# Designing a minibinder against a PepSY-like protein

The target is a putative beta-lactamase-inhibitor-like, PepSY-like domain-containing protein from Sphingobacteriaceae, possibly a single domain of the full protein.

Target sequence: MKSLLKITLSVLLLFTITTAPAQDKAVSFTRLPAKAQAFVKKHFSEKEVVKVSMDTEYLFKKEYEVTLRSGSNIEFDADGAWKKVEMKGSPVPAILIPATITQYIHKSFPNTFVKGIVKNRNGYEIEISNGLDLEFTNEGKFIRIDD

The binder is a helical miniprotein of 83 residues.

Starting sequence: QEEGLSPEEQEQARLEMAAKIFDKMNKANGPKGSLSQTAEQFAQLYQERHNERVAAGEKYTRNEEKILVARFYSELAEQQAQQ

Predicted starting complex, target first:
């Protein structure tokens, strides 16, 4: 009786330890943070989502990636704030791009559109349709063309 | 900046920068929209345009020059498409 109970508890503990979350794990849309779910519904469509991935490999923080039917890709931090939008077949939604950045790009690179935007602590990284990558401050001031 | 470099070093840095921008833009345009020039041919054509602008008294920063290189690419691509 007592030895069987000890064995059962030990097996359960070992099993739970070995089931720690894997890196790039496919999950359902409802596993996204509520903020990220709202973002996808507002700017895109839940119907267009073909994959949601969760990655917890680094620093115990979850990151989320949403792939759309078009091949477009959106990345979110653990809180559901968007970090990256990369588009296929259509431009990045204009509302995501600071107006100062849009104005600069229209003036400096006519006949282009924004394909990708990364928002980080220090500003924005923008990919435009002519193949150039641009850096801007948080205030939307142009810094450089990345080469 | 280019200050502190010899004229030859400044020219070489300009040629290298122009070739890098060409490679990025040519890759993005694919086979139908890309220029027929090599990166070296493009950079040399840009250097000639640069020399004309400087002779006319123009000055620009490195970032402004990168924009001018990108516009020069677009100008040549438009000309090629009209042939």
């Amino acid at each position: 009786m007592k030895s069987l109970l000890k064995i059962t508890l030990s097996v359960l503990l070992l099993f739970t330890i070995t089931t720690a979350p894997a890196q790039d794990k496919a999950v359902s849309f409802t596993r996204l943070p509520a903020k990220a779910q709202a973002f996808v519904k507002k700017h895109f469509s839940e119907k267009e989502v073909v994959k949601v991935s969760m990655d917890t490999e680094y620093l115990f923080k979850k990151e989320y990636e949403v792939t759309l039917r078009s091949g477009s890709n959106i990345e979110f931090d653990a809180d559901g704030a968007w970090k990256k939008v990369e588009m296929k077949g259509s431009p990045v939604p204009a509302i995501l791009i600071p107006a100062t950045i849009t104005q600069y790009i229209h003036k400096s690179f006519p006949n282009t559109f924004v394909k990708g935007i990364v928002k980080n602590r220090n500003g924005y990284e923008i990919e435009i349709s002519n193949g150039l990558d641009l850096e801007f401050t948080n205030e939307g001031k142009f810094i450089r063309i990345d080469d | 900046q280019e200050e502190g470099l010899s004229p030859e070093e400044q020219e070489q840095a300009r040629l290298e920068m122009a070739a890098k921008i060409f490679d990025k833009m040519n890759k993005a345009n694919g086979p139908k929209g890309s220029l027929s020039q090599t990166a070296e041919q493009f950079a040399q054509l840009y250097q000639e345009r640069h020399n004309e602008r400087v002779a006319a008294g123009e000055k620009y920063t490195r970032n402004e020059e990168k924009i001018l290189v990108a516009r020069f690419y677009s100008e040549l691509a438009e000309q090629q498409a009209q042939q």

The site lies in the target's C-terminal portion. It includes Tyr104 and Ser108 on a helix, Phe109 in the adjoining loop, and two stretches of loop and strand, Ser129 to Leu132 and Phe142 to Asp147. Below, residues numbered above 100 belong to the target and all others to the binder.

In the starting design, helix 1 of the binder lays Met25 against Asn130 and Leu132, while Lys24 rests on Leu132 and Asp147 and hydrogen-bonds to the backbone of Asp146. On helix 3, Asn63 meets Phe142 and Arg144 and bonds to the backbone of Ile143. Lys66 lies against Ile145, bonds to its backbone and forms a salt bridge with Asp147. Ile67 touches Phe109, and Arg71 bonds to the backbone of Ser108.

All structures and effects described here come from computation, not from experiment. Each step alters the template, meaning the best design so far, and is judged against it.

Step 1. K24H, on helix 1, is predicted to impair binding severely. The binder's lysine reaches across Leu132 and Asp147 to the backbone of Asp146, whereas the histidine variant cannot be placed reliably on the target. Histidine is shorter, stiffer and mostly uncharged, so it may lack both the reach and the charge that suit this acidic end of the target.

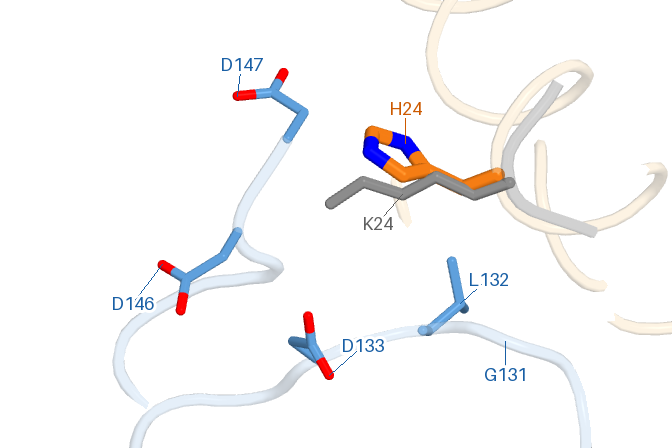
K24H is shown with the old side chain in gray, the new one in orange and target residues, including Leu132, Asp146 and Asp147, in blue. In every panel, a dashed line is a polar contact in that particular model; the description keeps to bonds found in a majority of the models.

Step 2. For K24W/M25Q, the predicted effect is strongly negative. Both original residues lean on the target's Leu132, and without them no dependable binding geometry emerges. Tryptophan puts a bulky neutral ring in place of a flexible cation, and glutamine makes position 25 more polar. Either could be responsible, and the pair does not separate them.

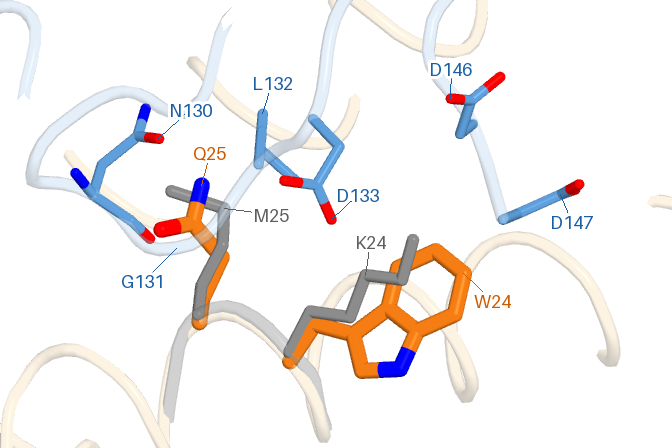
The K24W/M25Q variant is laid onto the earlier design's pose, beside target residues including Asn130, Leu132 and Asp147.

Step 3. On helix 3, N63R/K66Y is predicted to impair binding greatly. In the template these positions hold the target's Phe142 to Asp147 stretch, but the variant's placement is uncertain. Tyrosine cannot reproduce the salt bridge to Asp147, and arginine would bring positive charge near the target's Arg144. Both are plausible costs, though neither is tested alone.

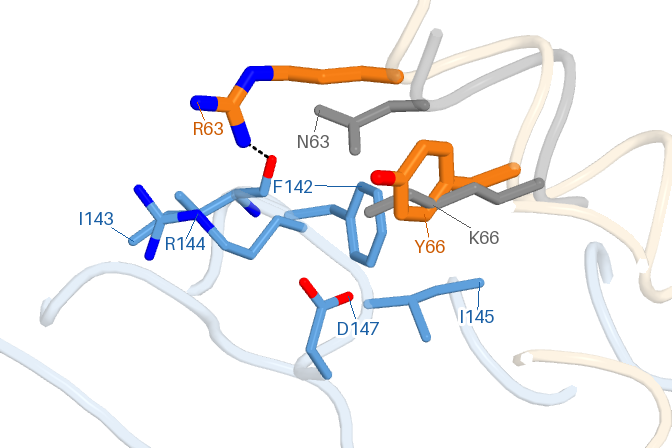
N63R/K66Y appears with target residues Phe142, Ile143, Arg144, Ile145 and Asp147.

Step 4. M25H has a negative predicted effect. The binder's methionine fits against Asn130 and Leu132, while the model with histidine is too uncertain to assign contacts. A flexible, nonpolar chain probably suits the leucine surface better than a polar ring does.

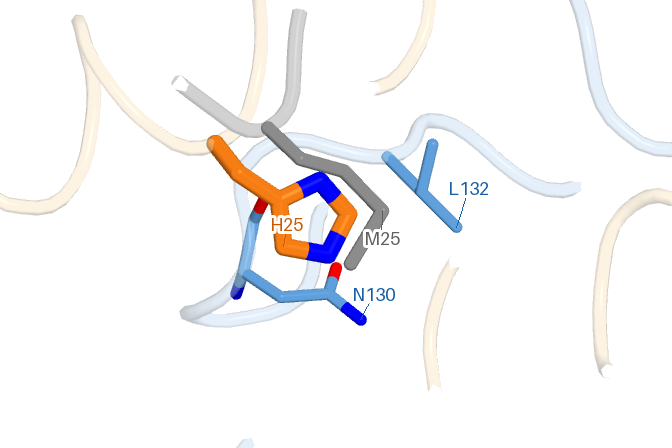
M25H is drawn beside the target's Asn130 and Leu132.

Step 5. With K24E, the predicted effect is negative and large. Lysine's contacts with Leu132, Asp146 and Asp147 give way to a complex with no well-defined arrangement. Glutamate cannot donate the hydrogen bond to the backbone, and the target's nearby aspartates would be expected to repel it.

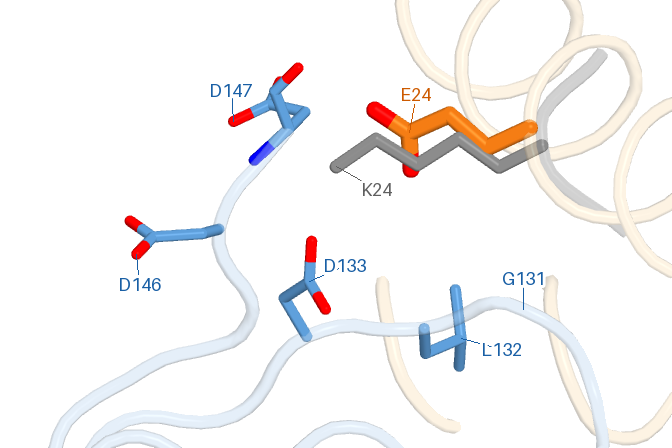
K24E is shown among target residues including Leu132, Asp133, Asp146 and Asp147.

Step 6. The change I21K, a turn earlier on helix 1, is predicted to impair binding. Ile21 only grazes Leu132, while the new lysine hydrogen-bonds to the backbone of Asp146. The binder's Lys24 loses that same bond and its contact with Asp147, and now touches Gly131. The lysines seem to compete for one partner, and added packing of Ile67 against Phe142 and Ile145 does not compensate. A new contact has to be weighed against whatever it displaces.

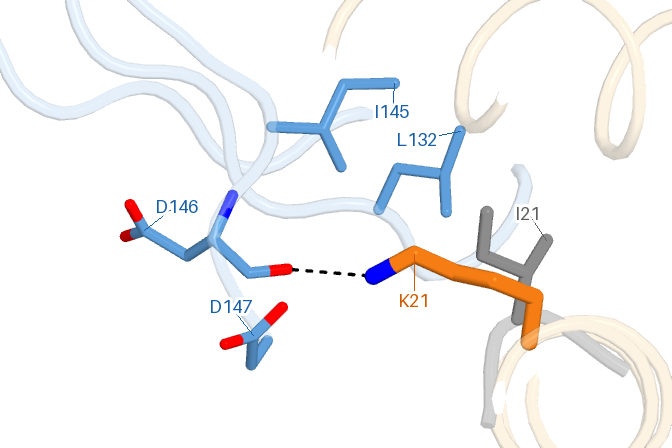
I21K is pictured with the target's Leu132, Ile145, Asp146 and Asp147.

Step 7. A70L, on helix 3, is predicted to impair binding sharply. Ala70 lightly brushes Phe109 and Leu132, and the leucine variant finds no convincing position on the target. Those neighbours are hydrophobic, so the likely problem is size. A light contact does not always mean that there is room to fill.

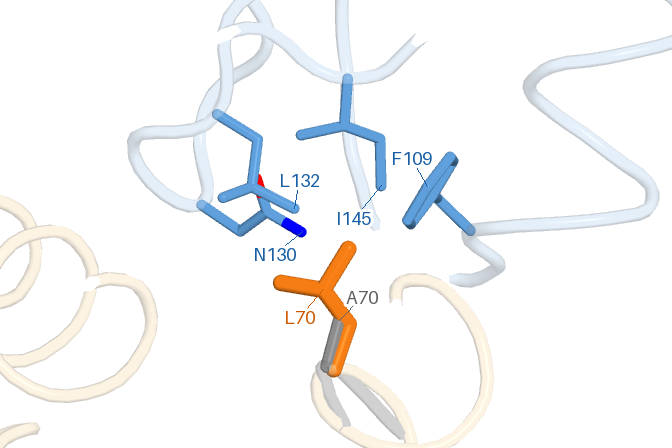
The A70L variant is superimposed on the earlier design's pose, with target residues Phe109, Asn130, Leu132 and Ile145.

Step 8. S74N leaves predicted binding about the same. Neither serine nor asparagine keeps a contact with the target from this part of helix 3. Elsewhere, the binder's Arg71 loses its hydrogen bond to Ser108 at no evident cost, and the template keeps its serine.

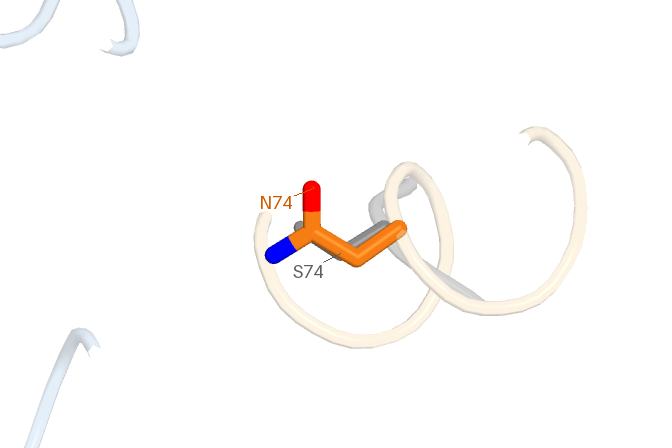
S74N is shown with no target residue close enough to draw.

Step 9. The predicted effect of A28V is neutral. Alanine on helix 1 skims Ser129, Asn130 and Gly131, and valine sits more fully against Asn130 and Gly131. That surface is mostly polar groups and backbone, which may offer little reward for added hydrophobic bulk. The starting design remains the template.

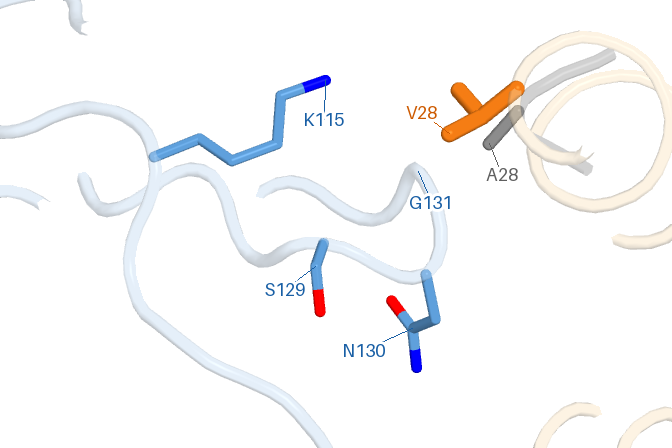
A28V appears beside the target's Lys115, Ser129, Asn130 and Gly131.

Step 10. I67V is predicted to improve binding. Isoleucine at this helix 3 position rests on Phe109 alone, whereas valine, smaller by a methylene group, contacts Phe109, Phe142 and Ile145. The shorter branch may let the helix settle more snugly into this hydrophobic patch. The gain comes even though Lys66 loses its hydrogen bond to the backbone of Ile145, and the variant becomes the template.

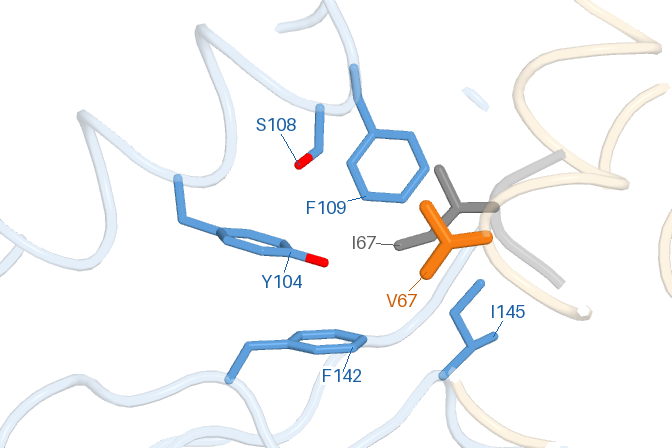
I67V is drawn with target residues Tyr104, Ser108, Phe109, Phe142 and Ile145.

Step 11. At the same position, V67R has a strongly negative predicted effect. Arginine gives up valine's contacts with Phe109, Phe142 and Ile145 and lies against Ser108 instead. Lys66 regains its backbone bond to Ile145, but this does not rescue the design. The hydrophobic patch presumably has no place for a long, charged side chain.

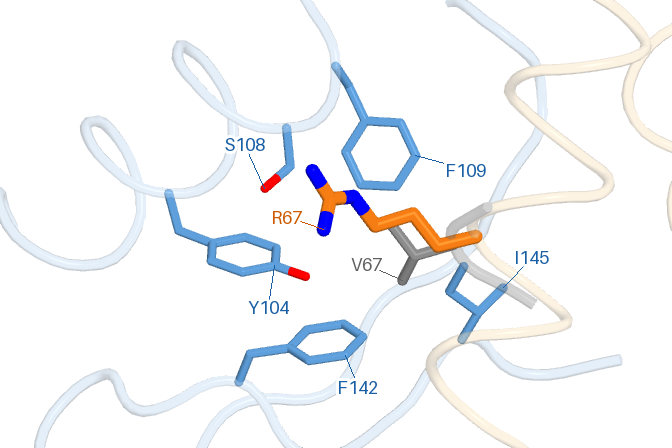
V67R is shown near target residues including Ser108, Phe109, Phe142 and Ile145.

Step 12. For R71Q, the predicted effect is positive. In the current template Arg71 makes only glancing contact with Ser108, while glutamine hydrogen-bonds to that residue's backbone. A shorter, neutral amide may be easier to hold at this distance than a long, mobile arginine. Gln71 joins Val67 in the template.

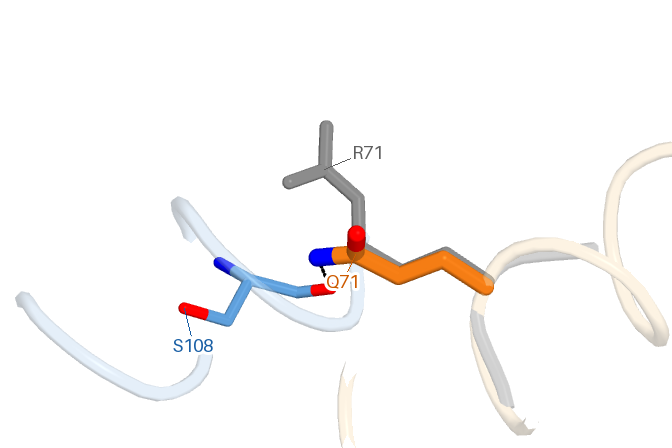
R71Q is pictured beside the target's Ser108.

Step 13. Back on helix 1, M25L is predicted to impair binding. Leucine touches Asn130 and Leu132 just as methionine does, but the binder's Ala28 loses its hold on Asn130 and Lys24 picks up Gly131. These shifts suggest that a branched side chain seats the helix differently. Together with M25H, the result points to methionine's slender shape mattering as well as its nonpolar character.

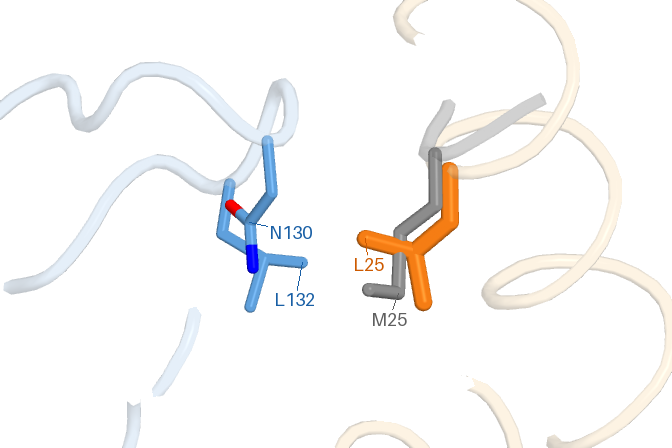
M25L appears with target residues Asn130 and Leu132.

Step 14. N63Q makes no appreciable difference to predicted binding. Asn63 by now only brushes Ile143 and Arg144, and the longer glutamine lies against Arg144 and bonds to the backbone of Ile145. Lys66 also bonds to that backbone, but Val67 loses contact with Ile145. The polar gains and the packing loss may cancel, and the change is not carried forward.

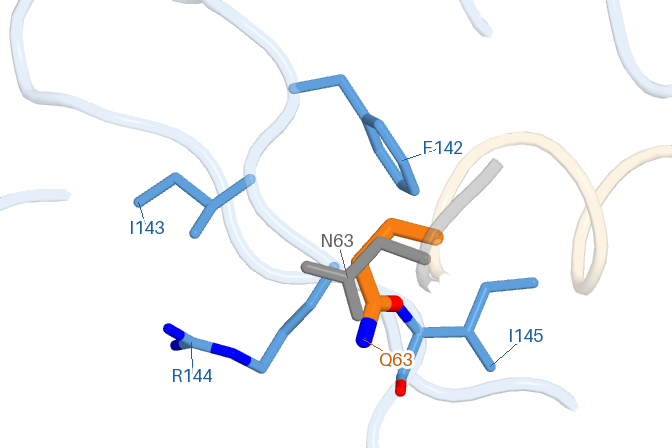
N63Q is drawn along the target's Phe142, Ile143, Arg144 and Ile145.

Step 15. V67L is predicted to impair binding by a wide margin. Leucine keeps Phe109 and Ile145 but loses Phe142, and the binder's Gln71 no longer bonds to Ser108. Since both leucine and isoleucine fare worse than valine, hydrophobicity alone seems insufficient here. A larger side chain may prop helix 3 away from its best fit.

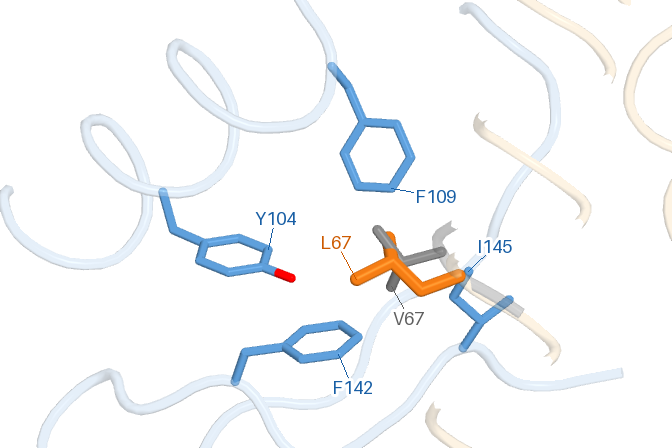
V67L is shown with target residues Tyr104, Phe109, Phe142 and Ile145.

Step 16. The pair N29A/K32E has a positive predicted effect. Neither position 29 on helix 1 nor position 32 in the following loop holds a contact with the target, before or after. The only difference at the interface is that Lys24 loses a salt bridge it makes with Asp133 in the template, so the contacts do not explain the gain. Alanine's preference for helices or the binder's altered charge might contribute, but neither change can be credited alone. Both enter the template.

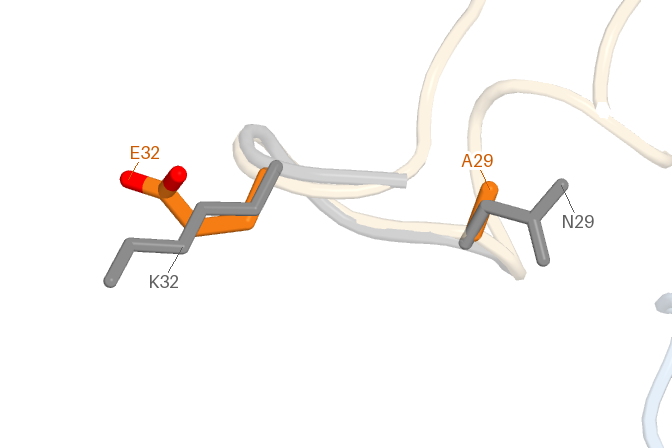
N29A/K32E is pictured with no target residue near enough to include.

Step 17. With L68N/A70H on helix 3, the predicted effect is strongly negative. Leu68 has no lasting contact with the target, Ala70 just reaches Phe109, Leu132 and Ile145, and the variant yields no trustworthy complex. Histidine may crowd this space, as leucine seems to in step 7, while asparagine could weaken the binder's own helix. Their separate effects are unknown, and the template stands.

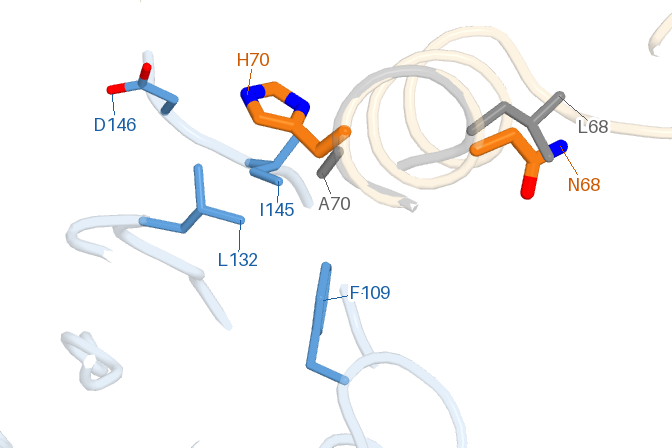
L68N/A70H appears with the target's Phe109, Leu132, Ile145 and Asp146.

The best design overall is the template from step 16, which carries N29A/K32E/I67V/R71Q. Its interface is modelled with confidence, and its predicted binding is far better than that of the starting design.

Final sequence: QEEGLSPEEQEQARLEMAAKIFDKMNKAAGPEGSLSQTAEQFAQLYQERHNERVAAGEKYTRNEEKVLVAQFYSELAEQQAQQ

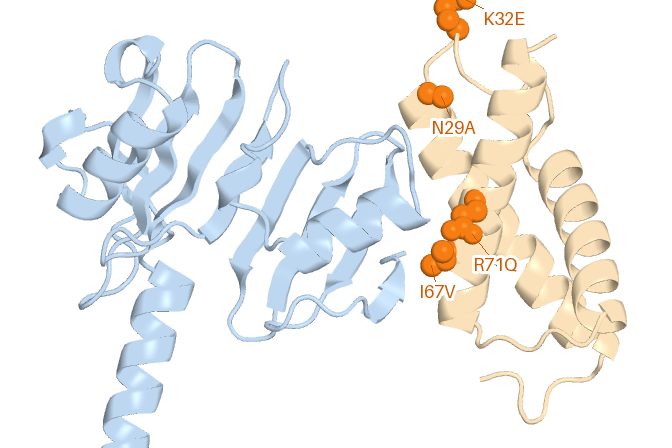
The whole final complex is shown with the target in pale blue, the binder in pale orange and the side chains that differ from the start as orange spheres.

The predictions favor a binder that fits a compact hydrophobic side chain into the target's patch of Phe109, Phe142 and Ile145. Valine at binder position 67 does this best among the residues tried, ahead of isoleucine and far ahead of leucine and arginine. Nearby, position 70 is best left as a small alanine, and glutamine at 71 supplies a hydrogen bond to the backbone of Ser108.

Around that patch, the models favor lysines facing the target's acidic end, with Lys24 bonding to the backbone of Asp146 and Lys66 lying on Ile145 and pairing with Asp147. The evidence is firmer for Lys24, because Lys66 is replaced only alongside another change. Flexible, unbranched Met25 is preferred against Asn130 and Leu132. Positions 28, 63 and 74 each tolerate a modestly larger residue without predicted benefit, and the pair Ala29 and Glu32 is favored despite lying outside the contact surface.

The predictions argue against bulk at 67 or 70, a ring or negative charge at 24, a polar or branched residue at 25, and a competing lysine at 21. On this surface, they reward side chains of well-matched size more than extra contacts made by larger ones.